Side-chain changes in a nanobody against a toluene tolerance protein

A lysine stands out on one helix of the target, the toluene tolerance protein from Hyphomicrobiales, where it meets a cluster of acidic side chains from the starting nanobody. Nearby, the target's helices form a hydrophobic pocket.

Target sequence: MRTWFNRSCLPAKAWAGMALAALVALSLVKAPADARPSSGKPADPAVAFMEQVARDLLAGARTQSPILLSNAVKRYGDVNYIGSYSLGTYRAKLSQADRPIYLNGMVRFIGRYAATQVPKYPVVKYELMSPSIQGGSGIMVDSKITLRDGSQYDVRWLLVKVGNTYRVRDAMVYGFWVTPFLKQLFETYIGEQGGDVKALVVVLNR

Starting binder: QVQLVESGGGLVQVGGSLRLSCVVSGSVFDFYDVGWYRQAPGKRREMVADIFVFGITDYAGSVKGRFTISRDNAKKTSYLQMNNVKPEDTGVYYCRLESSTDYWGQGTQVTVSS

Computed backbone of the complex, before any changes:
Amino acid sequence: MRTWFNRSCLPAKAWAGMALAALVALSLVKAPADARPSSGKPADPAVAFMEQVARDLLAGARTQSPILLSNAVKRYGDVNYIGSYSLGTYRAKLSQADRPIYLNGMVRFIGRYAATQVPKYPVVKYELMSPSIQGGSGIMVDSKITLRDGSQYDVRWLLVKVGNTYRVRDAMVYGFWVTPFLKQLFETYIGEQGGDVKALVVVLNR
Amino acid sequence: QVQLVESGGGLVQVGGSLRLSCVVSGSVFDFYDVGWYRQAPGKRREMVADIFVFGITDYAGSVKGRFTISRDNAKKTSYLQMNNVKPEDTGVYYCRLESSTDYWGQGTQVTVSS
């Protein structure tokens, strides 16, 4: 009776960790083609935003830099939403004083973990699809990512509009959204620590 | 300081089973991928299995379907269940915590006899 929720119920195919790495590792096969914009039409504003995200993620990936990857997450990510969502049932236990420390720690963890994934998923090519897709949860930008070994992955980026720009709220790889995994990781760790949310804040900032 | 200690190695007959354990101390186990590697005499160390932070696994082709990696974050322990072992599975088995600083255990010997 345990087959529904065992660890192998996640696709046991060999794309582990790739969901988080896909947020951060992109290639410049389509380098700044300054003289030849595709089709000559202006990019969708959400797609144009994702071009900026992809450029900064690639810079961090090329150097395997946790700092550059963290900076990209901080600059482009919907950090407040991601951070609050990821605390799940423990959200109310996070003190106001610890909130900025927690959010910074989460960003740094994402950057560090992404950096470790770059050698496992060396991206050589990406393509952003246009136009973006308006949905009930926000704006989606689809992409195709090609690894050095020729493997290809579809990544769907979920964006929300913030003022005159966008933030990345989530990404979907192989039909799985990434932020539920982050929430499960954080809730599990806090539970192991007897419900002590500060223990999570400390570990994320190591 | 992070320390990794493997245990559970020993002598096992061809077709038998063995379970290896890797206990991790002094750091945050939950936030790192865990790998199991093996080294046969005269050969280089090779990856056997990997379990990611989110619980997803990857296996070397030579052990797929026979070996199962798992992790118990509450116990800060990774397990490698070895079933239907073969003579080529003989070697020293190491666990590794993937971080900017490579952390390795000291290894545990597995010997498969006929």

Every structure and outcome here is computed, and none is measured in an experiment. Residues are numbered sequentially along each chain, not by an antibody scheme. Each variant changes the current lead, the best binder so far.

1. Binder F31, in CDR1, sits in the pocket among target F109, L185, F186, Y189, L200, V203 and L204. Does F31→I make the binder less effective? Result: Yes, far less effective in the prediction, and the change is dropped. No reliable pose emerges. Isoleucine is hydrophobic, but its short, branched shape probably cannot fill the space of a flat ring.

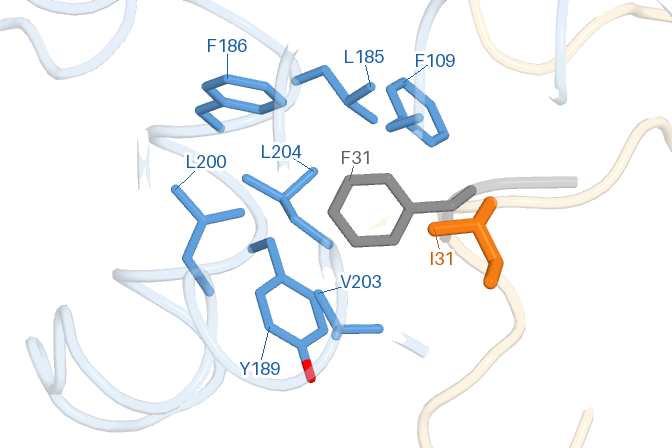
F31→I beside target F109, F186 and Y189, with the old side chain gray, the new one orange and target residues blue. Each close-up shows one of several predicted models, with close polar atoms joined by dashes; the text counts only contacts that most of the models share.

2. Would F31→S, which puts a small polar group in that same pocket, outcompete the current lead? Result: No, it is predicted to lose by a wide margin. Its placement is uncertain, but serine would presumably leave the pocket largely empty.

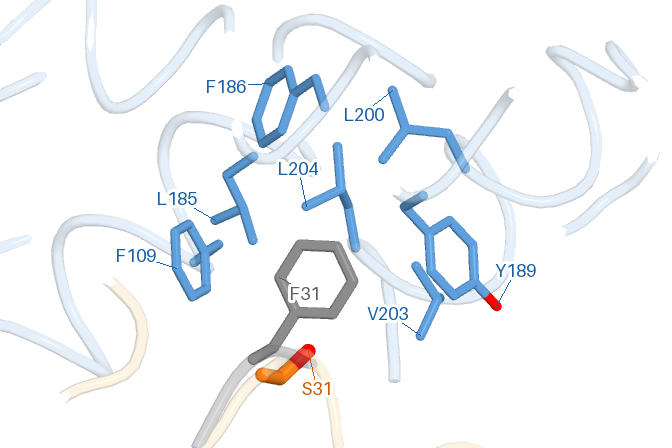
F31→S laid onto the earlier pose, with target F109, L185 and L200.

3. Binder D33, in CDR1, rests against target Y113, hydrogen-bonds to Y113 and Q117, and forms a salt bridge with the lysine, K120. Does D33→E leave binding better or worse? Result: Far worse, as modelled, with no dependable pose. The charge is unchanged, so the extra carbon may push the carboxylate out of line with its partners.

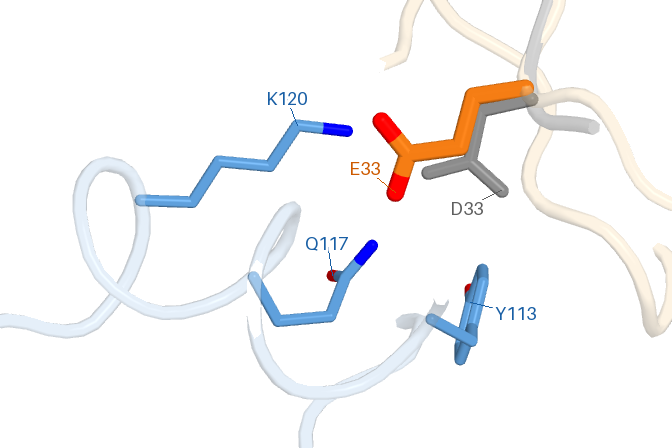
D33→E laid onto the earlier pose, with target Y113, Q117 and K120.

4. Does D33→R, reversing the charge that faces target Y113, Q117 and K120, strengthen the binder's hold? Result: No, predicted binding gets much weaker. The new contacts cannot be read with confidence, though a long, positive side chain would likely crowd this spot and repel K120.

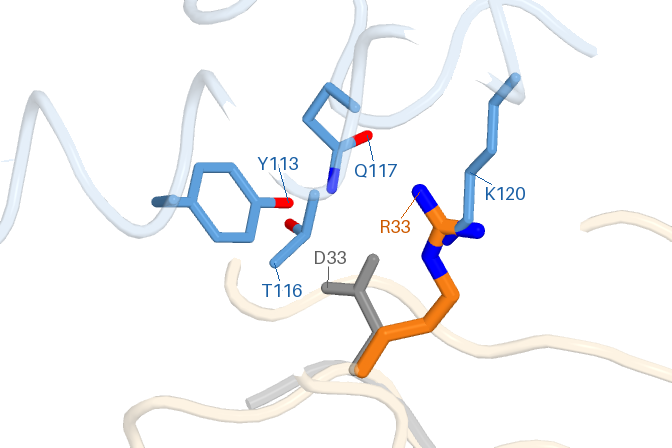
D33→R laid onto the earlier pose, with target Y113, T116, Q117 and K120.

5. Does F31→L, replacing the ring in the target's hydrophobic pocket with leucine, render the binder less effective? Result: Yes, it is computed to be far less effective and finds no settled position. As with isoleucine, greasiness alone seems a poor substitute for the ring's shape.

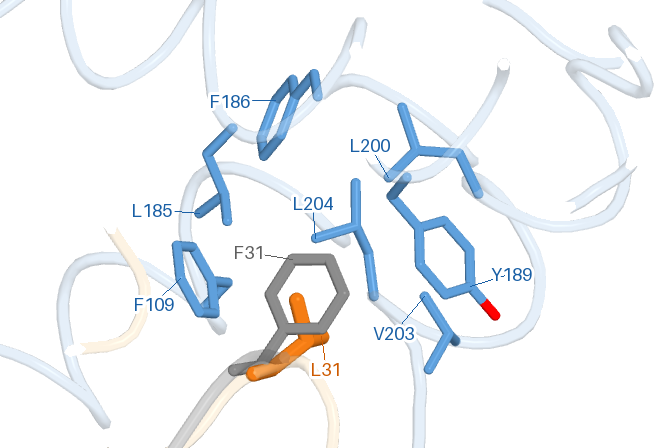
F31→L among target F109, L185, F186 and Y189.

6. Would F31→W, enlarging the ring that lies against target F109, F186 and Y189, beat the current lead? Result: No, it is expected to lose heavily. The complex is poorly defined. Tryptophan is aromatic but may be too bulky, which suggests that the pocket selects for size too.

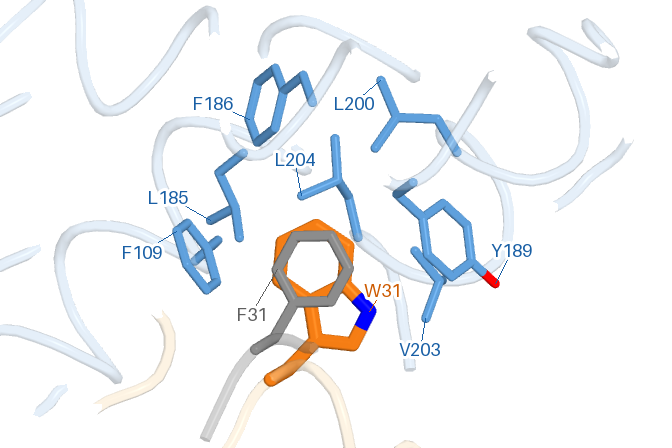
F31→W among target F109, F186, Y189 and L204.

7. Binder F54, in CDR2, lies against target L20, F181 and L185, and shares L185 with binder F31. Do F31→L and F54→L together leave binding better or worse? Result: Much worse in the prediction, with no trustworthy pose. Since F31→L is already very costly alone, the effect of F54→L cannot be separated out.

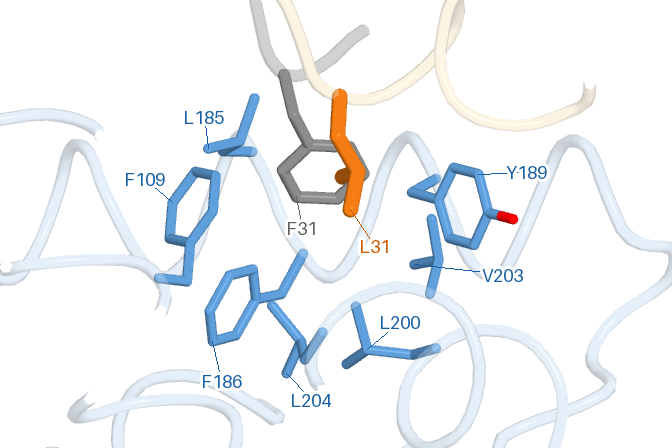
F31→L with target L185, L200, V203 and L204.

8. Neither binder Y59, in CDR2, nor S100, in CDR3, keeps a steady contact with the target. Do Y59→I and S100→Q strengthen the binder's hold? Result: Yes, predicted binding strengthens, and both changes enter the current lead. Q100 now reaches target P66, and binder V28 meets target Y189. Binder F54, I56 and K76 lose their contacts with target L20, A16 and E192, respectively. Glutamine's longer reach may help, but neither change can take the credit alone.

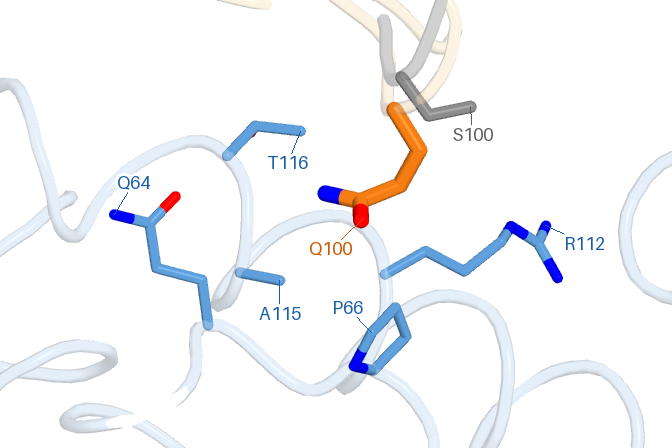
S100→Q with target Q64, P66, R112 and T116.

9. Binder G55, in CDR2, only grazes target R7. Does G55→Q make the binder less effective? Result: No, it is predicted to be about equally effective, so the current lead keeps glycine. Glutamine also just brushes R7, apparently adding little at this edge of the site.

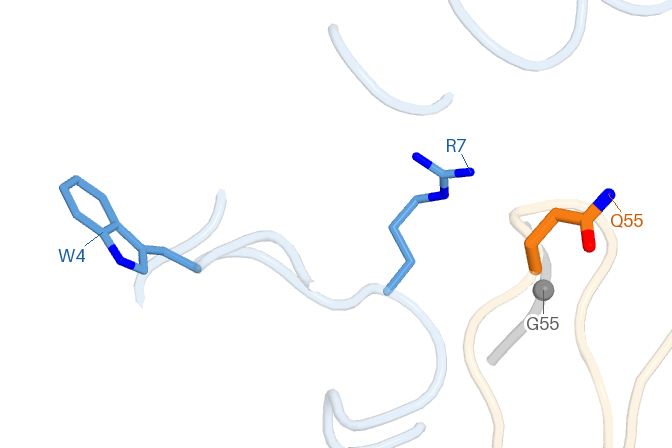
G55→Q near target W4 and R7.

10. Binder F31 still occupies the target's hydrophobic pocket. Would F31→L, now alongside I59 and Q100, outcompete the current lead? Result: No, the prediction puts it far behind, without a clear pose. The gain made elsewhere does not seem to compensate for losing the ring.

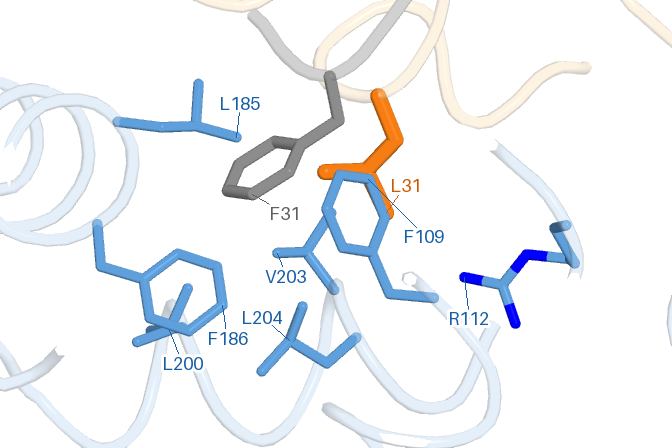
F31→L with target F109, R112, L185 and F186.

11. Binder T57, in CDR2, has only a glancing contact with target A12. Does T57→W leave binding better or worse? Result: Neither; modelled binding looks about equal, and threonine stays. Tryptophan skims target N6, A12 and K13, probably burying too little of its ring to matter.

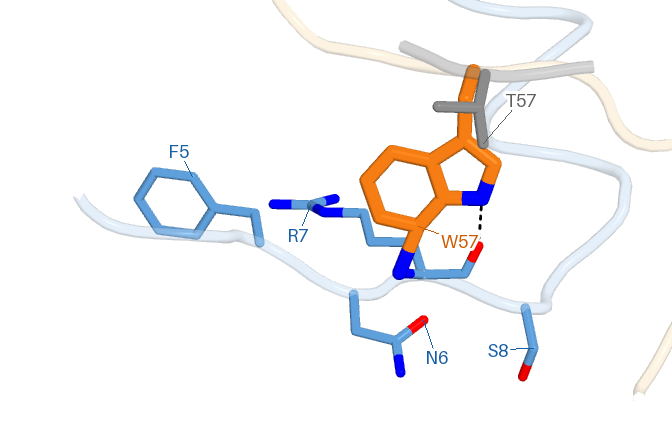
T57→W near target F5, N6, R7 and S8.

12. Does D33→W, replacing the carboxylate that links to target Y113, Q117 and K120, tighten the binder's hold? Result: No, computed binding is much weaker, and the binder cannot be placed reliably. Tryptophan cannot form the salt bridge and, like glutamate and arginine, may be too large here.

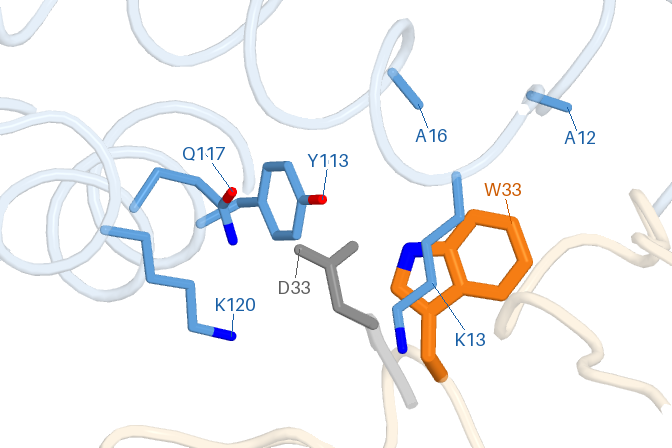
D33→W with target A16, Y113, Q117 and K120.

13. Does G55→Y, adding a ring where the binder scarcely reaches target R7, render it less effective? Result: No, it is about as effective in the prediction, and the change is not kept. Tyrosine makes only faint contact with target T188. The position seems to offer room but no firm partner.

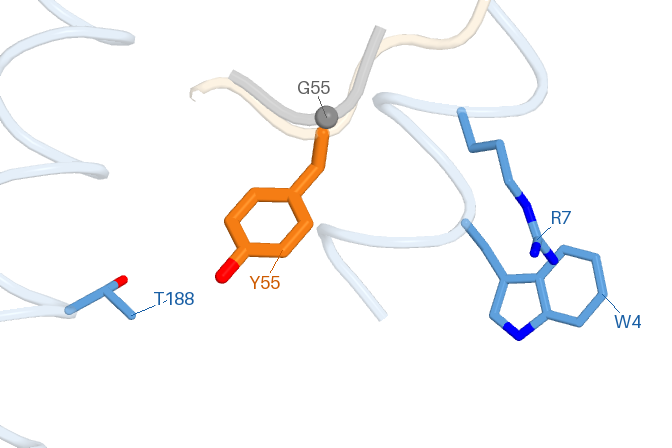
G55→Y near target W4, R7 and T188.

14. Binder E98, in CDR3, forms a salt bridge with target K120, while binder F31 fills the pocket. Would F31→L with E98→D outcompete the current lead? Result: No, it is predicted to lose badly, and no convincing pose appears. The missing ring could account for that, leaving the effect of the shorter acid unknown.

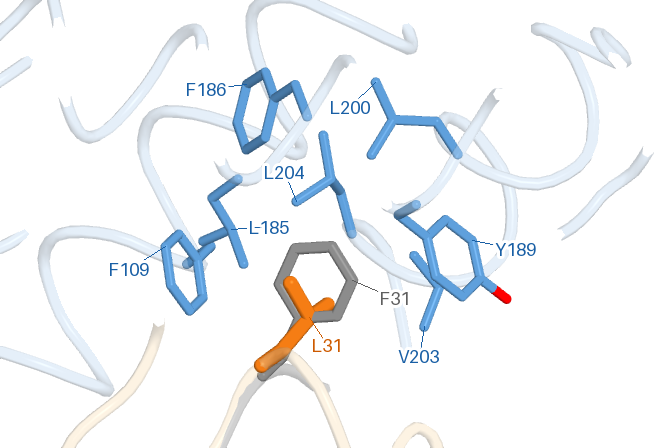
F31→L laid onto the earlier pose, with target F109, Y189 and V203.

15. Binder S99, in CDR3, lightly touches target T116. Does S99→T leave binding better or worse? Result: Better, as predicted, and T99 joins the current lead. Its own contact with T116 remains light. However, binder Y32 now hydrogen-bonds to target R112 and leans on T116, and binder K76 regains its salt bridge with target E192. Binder V28 loses contact with target Y189 and V203. The branched threonine may act indirectly, by adjusting how the loops sit.

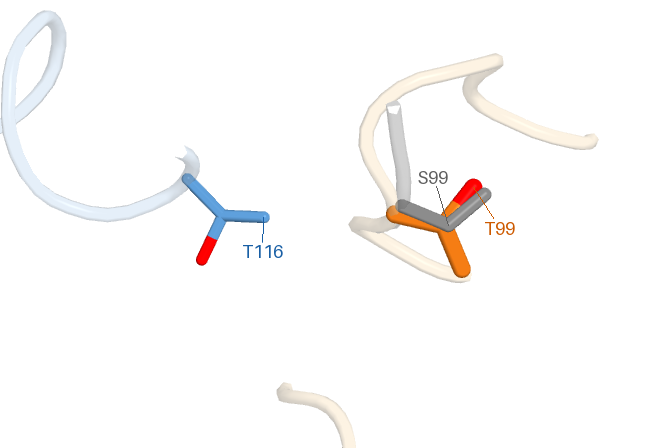
S99→T beside target T116.

16. Binder F52, in CDR2, brushes target W15, A19, Y113 and Q117, while binder F31 remains in the pocket. Do F31→Y and F52→I strengthen the hold? Result: No, predicted binding weakens greatly, and the pose is uncertain. Tyrosine's hydroxyl may suit the oily pocket poorly, though this pair isolates neither change.

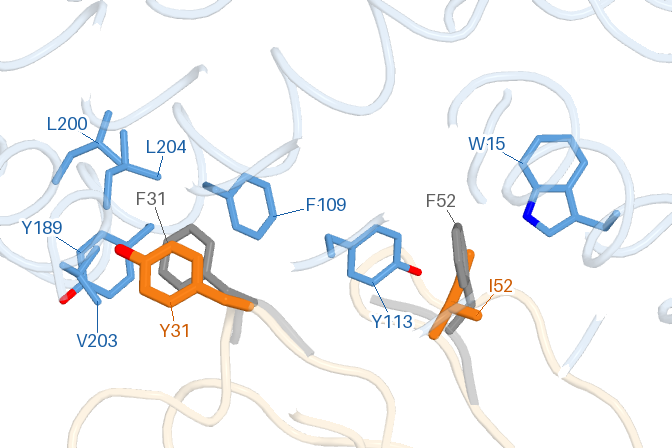
F31→Y and F52→I laid onto the earlier pose, with target W15, F109, Y113 and Y189.

17. Does F52→N, exchanging the ring that skims target W15, A19, Y113 and Q117 for a small amide, make the binder less effective? Result: No, it is computed to be more effective and becomes the current lead. N52 only grazes target Y113, so the contacts do not explain the gain. A smaller, polar group may simply sit more easily here.

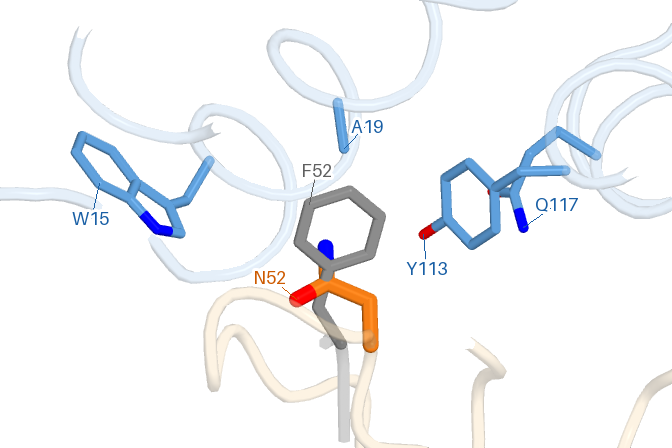
F52→N with target W15, A19, Y113 and Q117.

18. Would F31→E, putting an acid in place of the ring in the target's hydrophobic pocket, outcompete the current lead? Result: No, it is predicted to fall far short. The binder shifts, and E31 keeps target F109 as its pocket contact while forming a salt bridge with target R112. Binder Q100 gains a hydrogen bond to the backbone of target Q64, but binder Y32, V53 and K76 lose their links to target R112, L185 and E192, respectively. The new polar bonds apparently cannot repay the lost packing.

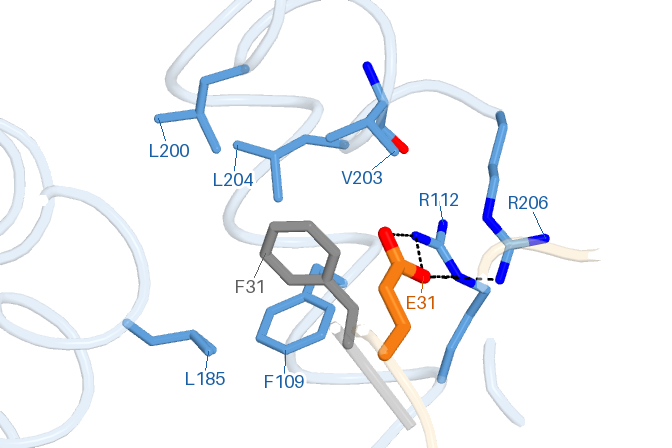
F31→E with target F109, R112, L185 and R206.

The best design overall is variant 17, which carries Y59→I, S100→Q, S99→T and F52→N. It has a confidently modelled interface and is predicted to bind far better than the starting nanobody.

Final binder: QVQLVESGGGLVQVGGSLRLSCVVSGSVFDFYDVGWYRQAPGKRREMVADINVFGITDIAGSVKGRFTISRDNAKKTSYLQMNNVKPEDTGVYYCRLETQTDYWGQGTQVTVSS

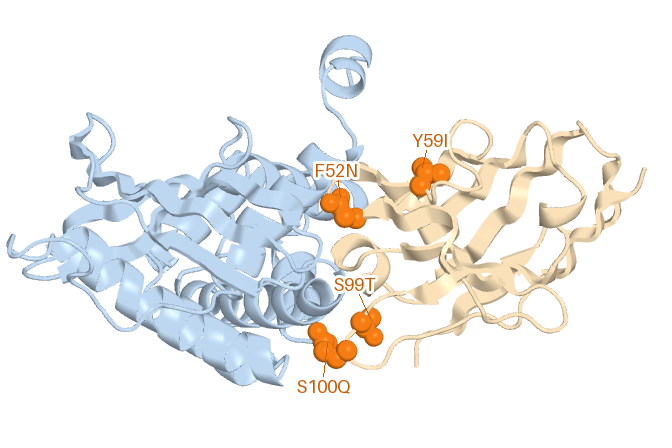
The whole final complex, with the target pale blue, the binder pale orange and side chains that differ from the start as orange spheres.

What does this target want from a binder? The predictions favor two CDR1 anchors: phenylalanine at 31 to fill the hydrophobic pocket, and aspartate at 33 to meet target Y113, Q117 and K120. In the final model, binder D50 and E98 also pair with K120, while binder V53 and F54 cover the surface around target L185, though none of these supporting residues is tested alone.

Around the anchors, the predictions favor asparagine at binder position 52, threonine at 99, and I59 together with Q100. In the final model, that glutamine lies against target P66 and R112 and hydrogen-bonds to the R112 backbone. The larger side chains tried at binder positions 55 and 57 bring no predicted gain. Above all, the predictions argue against smaller, bulkier or charged replacements for binder F31, and against longer replacements for D33, even one that keeps its charge.